How does a small helical protein grip a surface that is part grease and part exposed backbone? The FKBP-type PPIase domain of trigger factor from Rhodospirillum centenum poses that problem, with aromatic side chains set among polar loops and charged residues. Any polar group that a binder covers loses its water and needs a new partner.

The target sequence: GDIVVIDFDGSVDGEKRPGMKGEDHELELGSGSFIPGFEDQLVGAAKGEHRTVTVTFPENYHAAELSGKEAVFEVDVKDIRVPKAA

The starting minibinder, 93 residues long: SNYSPEDAASQALSFFILYPGKMPKRQLLRALRLLEIVYEKGSSELAEEVLKEAAKFPEMYSKLVEEVMRESKDPKERLRLFIEKLRKFIENQ

The predicted pose of the binder on its target:
Amino acid sequence: GDIVVIDFDGSVDGEKRPGMKGEDHELELGSGSFIPGFEDQLVGAAKGEHRTVTVTFPENYHAAELSGKEAVFEVDVKDIRVPKAA
Amino acid sequence: SNYSPEDAASQALSFFILYPGKMPKRQLLRALRLLEIVYEKGSSELAEEVLKEAAKFPEMYSKLVEEVMRESKDPKERLRLFIEKLRKFIENQ
Repeated sequence: GDIVVIDFDGSVDGEKRPGMKGEDHELELGSGSFIPGFEDQLVGAAKGEHRTVTVTFPENYHAAELSGKEAVFEVDVKDIRVPKAA
Repeated sequence: SNYSPEDAASQALSFFILYPGKMPKRQLLRALRLLEIVYEKGSSELAEEVLKEAAKFPEMYSKLVEEVMRESKDPKERLRLFIEKLRKFIENQ
């Protein structure tokens, strides 16, 4: 699938945490490697678009404070790379 | 790119957030290179902070952090050992 290059800034219950902000992440849509629901909310995004992505951490997450918790990520799409772009 | 150890630490930790389970080899290698910057240029306090945060993420990482905590008391040595254990994990894929 397409690769999107993103910056993101996330929070859990309105609180910022270390590691929940990142830059220049290359995300292959359809890979299935990210937090469930994260990729789906970036399908069809355009370069320069901002999206609010809401996900739930898995129930078996190591940190008890995050397990089953909802996180909100503010995502900026910086670039989109397609295998066969014109 | 990033060359401050603090920026490298923050960026490395963001990989753990995005990949709660198995991280693709390519992305894990990116995280490892950032952790190497933290080891080489960062303080003992920053190394400790990175390991503390890494322990909050998927079972494999927390297990590796527990191992290095028992193998050394020096935060920078702990981080070096953590990097080596992750590298071996990649090599055994």

All structures and binding outcomes here are computed predictions, not laboratory measurements. Each mutant is compared with the parent sequence, meaning the best binder design up to that point.

What happens when p.Ser14Asn in the first helix is paired with p.Pro20Ala in the following loop? The mutant ranks about the same, so the parent sequence stays. Asn14 trades serine's hydrogen bond to target His25 for one to the target's Lys21 backbone. Ala20 gives up proline's contact with target Phe34 and Ile35 but bonds to the backbone of target Ser33. Gains and losses may cancel.

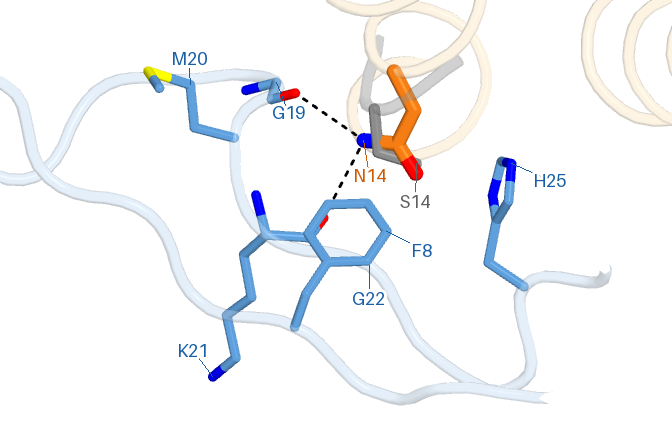
The p.Ser14Asn edit, with the old side chain gray, the new one orange, and target residues including Phe8, Lys21 and His25 blue. These views use one predicted model apiece and draw its polar contacts as dashes; a bond that most other predictions lack is treated as absent in the text.

How does p.Ser14His fare alongside p.Phe57Thr? Predicted binding is essentially unchanged, and neither edit is kept. Histidine preserves the bond to target His25 and also reaches the target's Lys21 and Gly22, while binder loop position 57 only grazes target His62 either way. The added contacts bring no evident benefit.

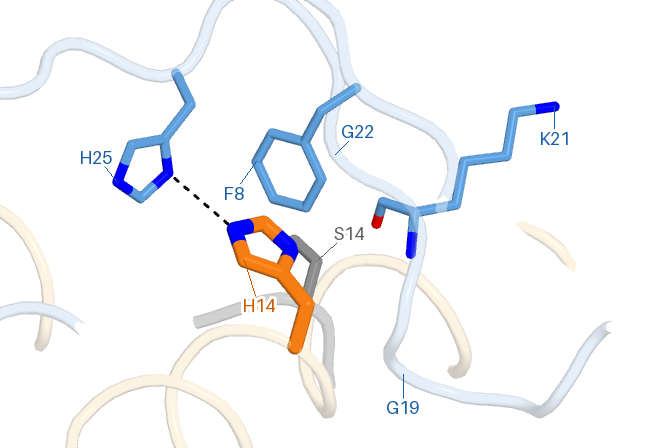
The p.Ser14His edit beside target Phe8, Lys21, Gly22 and His25.

What about placing glutamates in the first helix, with p.Asp7Glu and p.Ser10Glu? This mutant is predicted to bind far better and becomes the parent sequence. Ser10 hardly reaches the target, whereas Glu10 hydrogen-bonds to the backbone of target Gly19, Met20 and Lys21. A carboxylate suits a loop's exposed amide groups, and position 7 has no lasting contact before or after. Glu10 is thus the likelier contributor, though the edits are not tested separately.

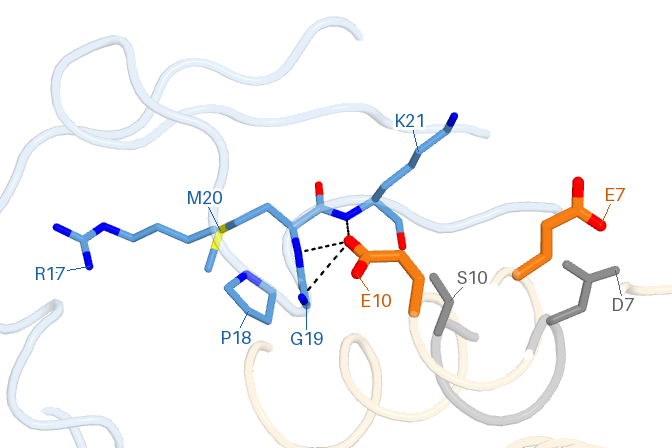
The p.Ser10Glu and p.Asp7Glu edits with the target loop from Arg17 to Lys21.

Where do p.Tyr3His and p.Ser14Gln lead? Together they are expected to reduce affinity and are dropped. Near the binder's amino terminus, His3 loses tyrosine's hydrogen bond to target Glu23. Gln14 loses serine's contacts with target Phe8 and His25, and binder Glu10 releases its backbone bonds. Any of these losses could matter.

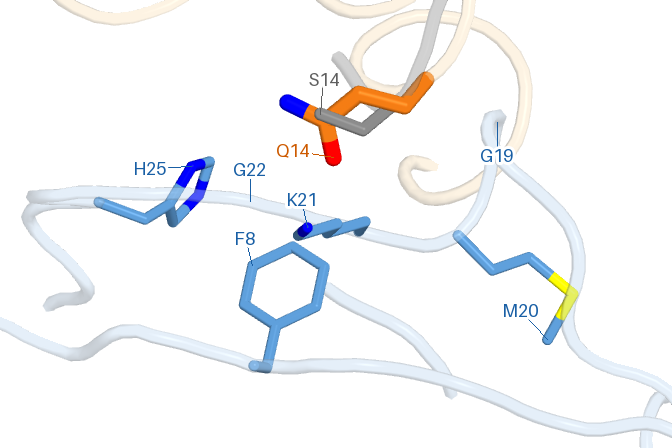
The p.Ser14Gln edit near target Phe8, Gly19 and His25.

What if p.Phe16Leu and p.Tyr19Ser replace aromatics around the end of the first helix? The mutant ranks far worse and is set aside. Leu16 retains the backbone bond to target His62, but Ser19 merely brushes target Ser33 and Phe34, where the tyrosine ring rests. Lost aromatic packing is a plausible cause, although the edit at 16 may contribute.

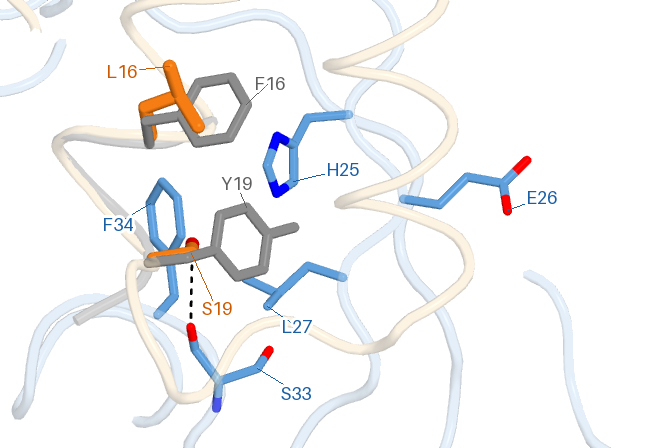
The p.Tyr19Ser and p.Phe16Leu edits with target His25, Ser33 and Phe34.

How does p.Leu18Met, late in the first helix, compare? It is expected to hurt, so leucine stays. Leu18 nestles among the target's Phe8, Met20, Phe34, Ile35, Phe57 and Phe73. Methionine picks up target Phe38 but leaves Met20 and Phe57. Both side chains are hydrophobic, which suggests that this pocket prefers leucine's compact, branched shape.

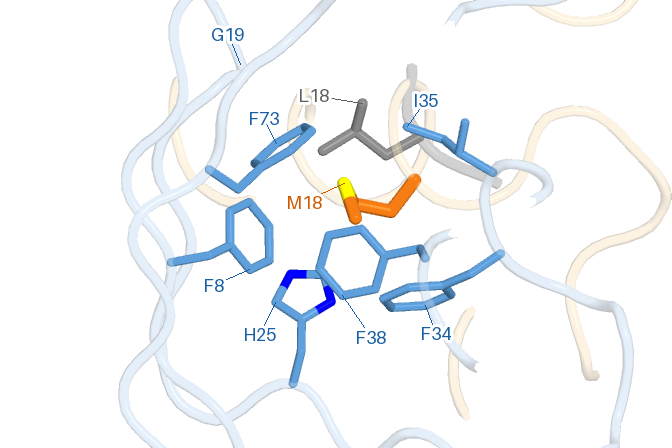
The p.Leu18Met edit among target Phe8, Phe34, Ile35, Phe38 and Phe73.

What does p.Tyr19Asn do on its own? The mutant is predicted to bind worse and is not kept. Asn19 makes a backbone bond with target Ser33 but loses target Phe34, and binder Glu10 loses its hydrogen bonds too. A small polar side chain seems a poor substitute for a ring against this aromatic surface.

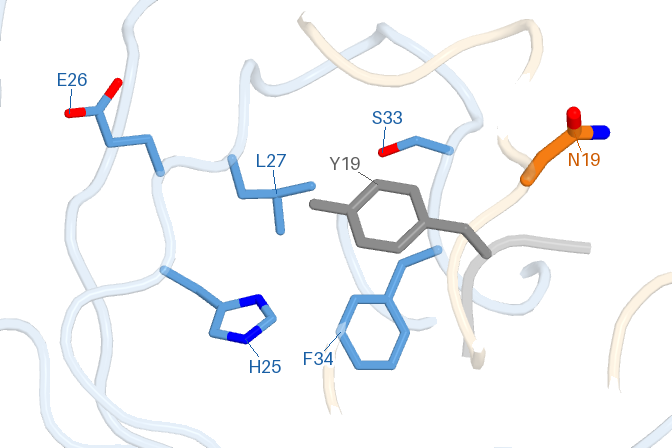
The p.Tyr19Asn edit beside target His25, Ser33 and Phe34.

And p.Gln27Asn in the second helix, combined with p.Phe57Ala? This pair ranks better, and both edits enter the parent sequence. The shorter Asn27 keeps the hydrogen bond to the backbone of target Glu26 and now also nestles against that residue. Binder Ala57, like the phenylalanine, only skims target His62, while binder Tyr19 gains contact with target His25 and Leu27. A closer fit may explain the gain, but neither edit can claim it alone.

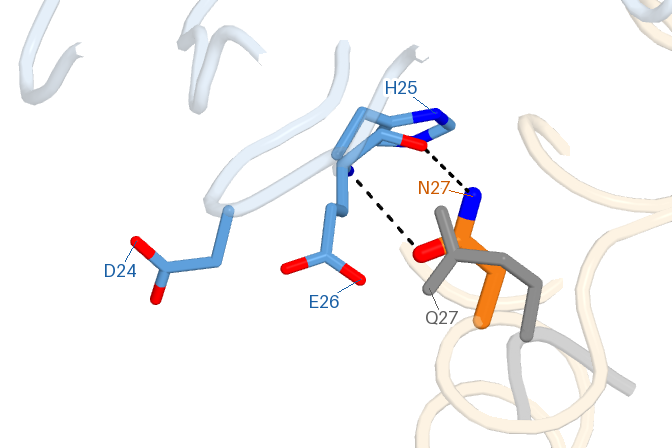
The p.Gln27Asn edit alongside target Asp24, His25 and Glu26.

Does p.Gly21Thr, in the loop after the first helix, make a difference? The ranking hardly moves, and glycine remains. Gly21 lies at the fringe of target Ser33, while Thr21 hydrogen-bonds to the backbone of target Gly32. That bond may only repay the cost of displacing water.

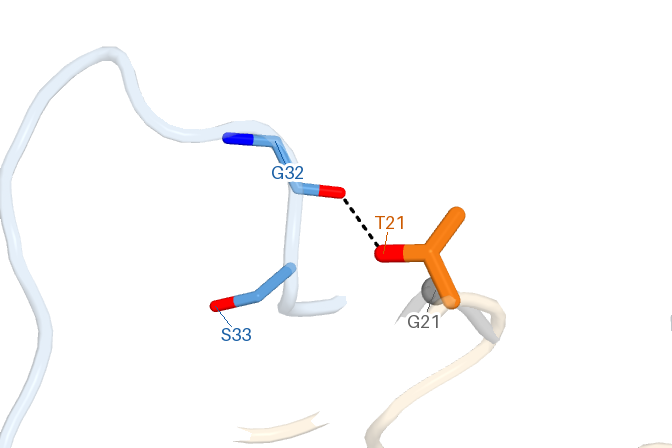
The p.Gly21Thr edit next to target Gly32 and Ser33.

What follows from p.Pro58Ser, in a later loop? The edit is expected to reduce affinity and is discarded. Proline's ring leans on target His62, which serine scarcely reaches, and the backbone bond from binder Lys56 to that histidine disappears. Proline probably supplies both a contact surface and useful stiffness.

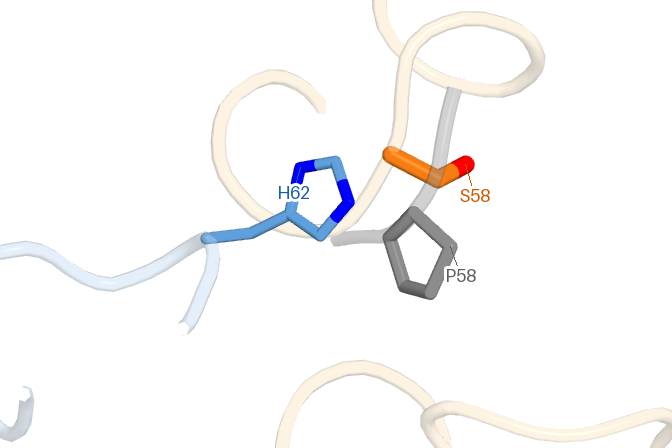
The p.Pro58Ser edit with target His62.

What comes of adding a hydroxyl in the first helix with p.Phe15Tyr? It is expected to enhance affinity, and the mutant becomes the parent sequence. Either ring lies against target His25, so the direct contact does not explain the gain. Elsewhere, binder Glu10 gains contacts with target Pro18 and the Met20 backbone, while binder Ser14 loses its bond to target His25, hinting at a subtle resettling.

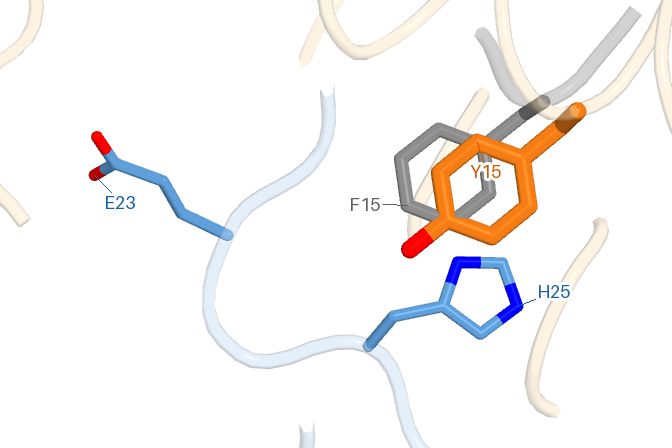
The p.Phe15Tyr edit near target Glu23 and His25.

How do p.Tyr19Trp and p.Lys56Gln perform together? They rank worse, leaving the parent sequence in place. Trp19 extends to target Glu26 and Leu27 but lacks tyrosine's backbone bond to target His62. In the third helix, Gln56 removes a positive charge near target Arg17 but also the salt bridge to target Glu65. Either loss could outweigh the gains.

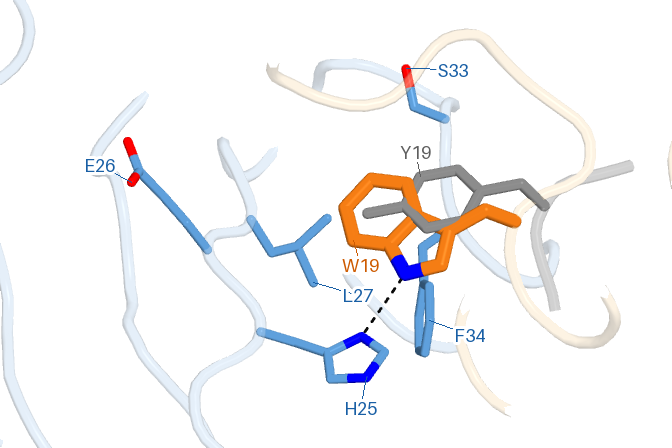
The p.Tyr19Trp edit with target His25, Glu26, Leu27, Ser33 and Phe34.

Does moving a methyl branch in the first helix, with p.Leu13Ile, matter? Predicted binding stays level, and the edit is not adopted. Isoleucine settles against target Pro18 and Gly19, which leucine only grazes, but this extra packing appears to be worth little.

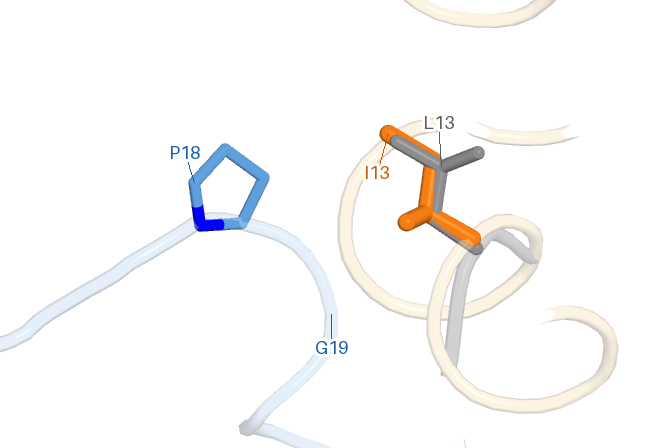
The p.Leu13Ile edit beside target Pro18 and Gly19.

What about p.Gln11Val with p.Leu18Tyr, both in the first helix? This mutant is predicted to bind far worse and is dropped. Val11 still touches target Glu23 but cannot hydrogen-bond to its backbone. Tyr18 retains leucine's pocket partners and adds a bond to the backbone of target Gly19. The contacts alone hardly explain so large a fall, though a bulky, polar-tipped ring may strain the pocket.

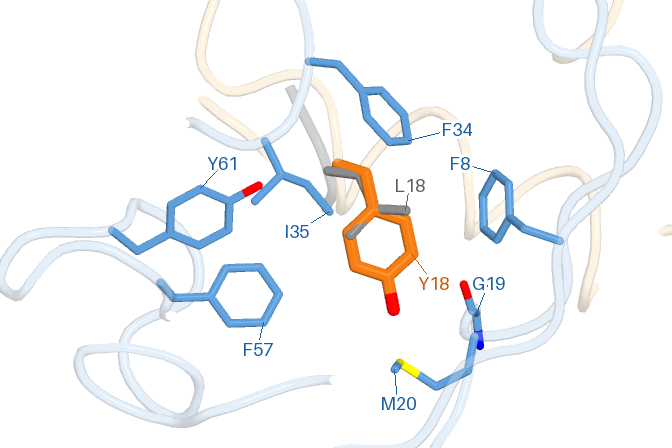
The p.Leu18Tyr edit among target Phe8, Gly19, Met20, Phe34 and Phe57.

And if p.Gln11Val comes with p.Arg26Lys instead? The result is roughly a tie, so the parent sequence stands. Val11 again loses its hydrogen bond, while Lys26 in the second helix forms a salt bridge with target Glu26, which arginine barely reaches. Since valine is tolerated here, Tyr18 looks like the main liability in the previous mutant.

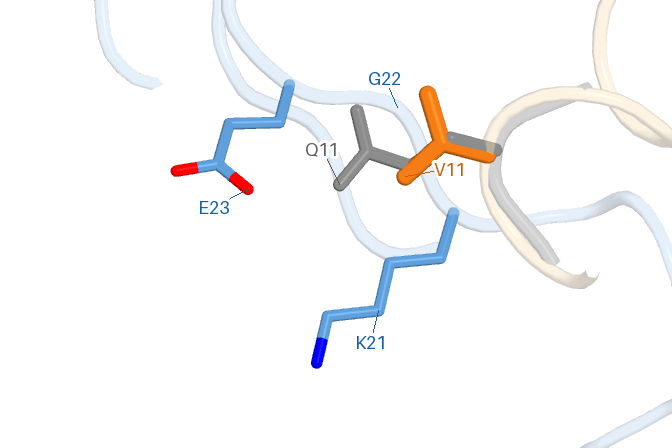
The p.Gln11Val edit near target Lys21, Gly22 and Glu23.

How does p.Ser14Asn behave with its helix neighbor p.Ile17Phe? The combination is expected to hurt and is left behind. Asn14 adds hydrogen bonds to target Lys21 and His25. Phe17 spreads over target Pro18, Gly19, Met20 and Ala63, yet the backbones of binder residues 17, 19 and 56 all lose their bonds to target His62. The ring may displace that loop, though its effect is not isolated.

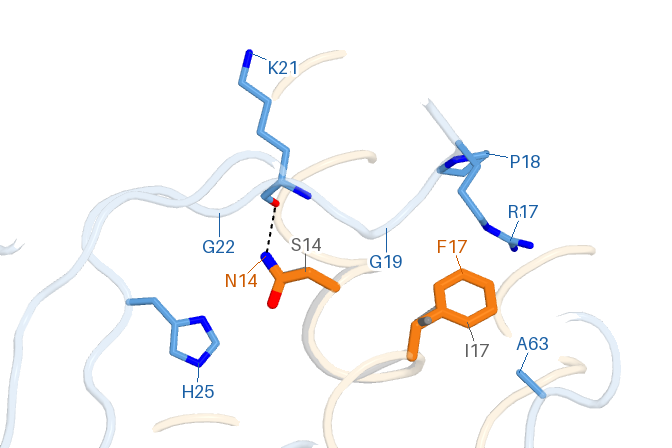
The p.Ile17Phe and p.Ser14Asn edits with target Pro18, Gly19, Lys21, His25 and Ala63.

What happens when p.Arg26Lys is paired with p.Glu53Ala in the third helix? The mutant ranks far worse, and neither edit is retained. Lys26 again pairs with target Glu26, but Ala53 loses glutamate's salt bridge to target Arg17 and its contact with target Pro18. Binder Glu10 also loosens its hold on that loop. Because Lys26 is tolerated in an earlier pairing, losing Glu53 is the likelier cause.

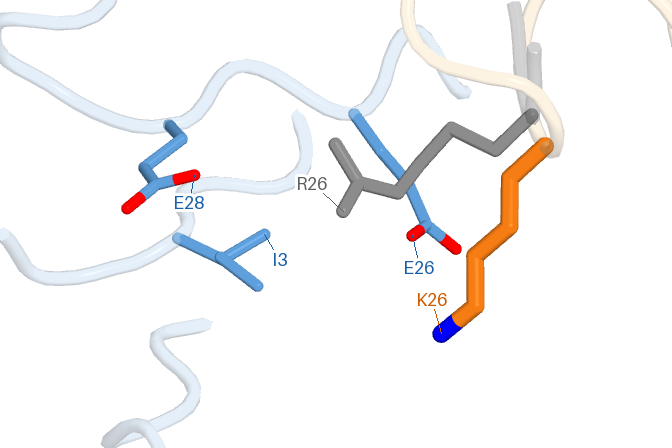
The p.Arg26Lys edit beside target Ile3, Glu26 and Glu28.

Where do p.Glu10Tyr and p.Tyr15Leu leave the design? It is predicted to bind worse, so the parent sequence holds. Tyr10 touches target Pro18 but makes none of glutamate's bonds to the loop backbone, and Leu15 nearly loses contact with target His25. Both changes plausibly contribute.

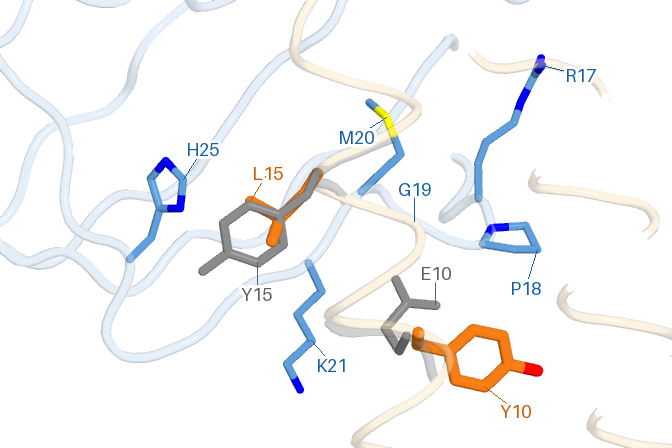
The p.Glu10Tyr and p.Tyr15Leu edits with target Pro18, Gly19, Met20, Lys21 and His25.

The best design overall carries p.Asp7Glu, p.Ser10Glu, p.Phe15Tyr, p.Gln27Asn and p.Phe57Ala. It ranks far better than the start, and its interface is predicted with confidence.

Its sequence: SNYSPEEAAEQALSYFILYPGKMPKRNLLRALRLLEIVYEKGSSELAEEVLKEAAKAPEMYSKLVEEVMRESKDPKERLRLFIEKLRKFIENQ

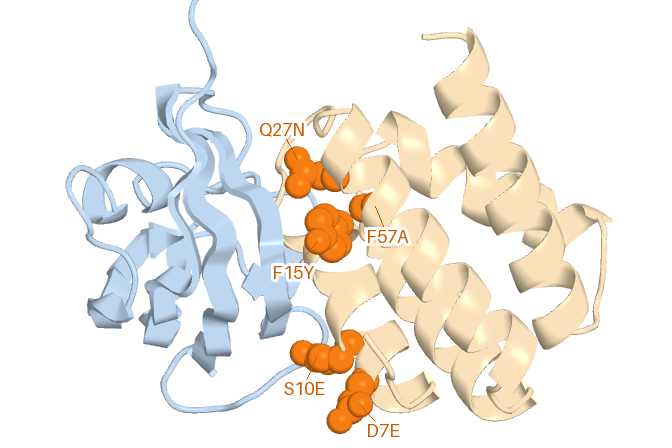
The whole final complex, with the target pale blue, the binder pale orange and side chains that differ from the start as orange spheres.

For the target's aromatic pocket, the predictions favor leucine at binder position 18, supported by Tyr19 and Pro20 against target Phe34 and by Tyr15 against target His25. For the target loop from Arg17 to Lys21, they favor acidic side chains, with binder Glu10 meeting the backbone and binder Glu53 pairing with the arginine. The binder's Asn27 provides a short amide for the backbone of target Glu26, its Lys56 a positive charge for target Glu65, and its Pro58 a rigid ring for target His62. Evidence is clearest at positions 15, 18, 19 and 58, where single edits change the ranking.

The same predictions argue against small polar residues at binder positions 19 and 58 and methionine at 18. Less directly, they disfavor tyrosine at 18, phenylalanine at 17 and removal of the acids at 10 and 53. Extra contacts at 13, 14 and 21 bring no clear gain, so the favored binder fits the pocket and matches the surrounding backbone and charges without simply touching more of the target.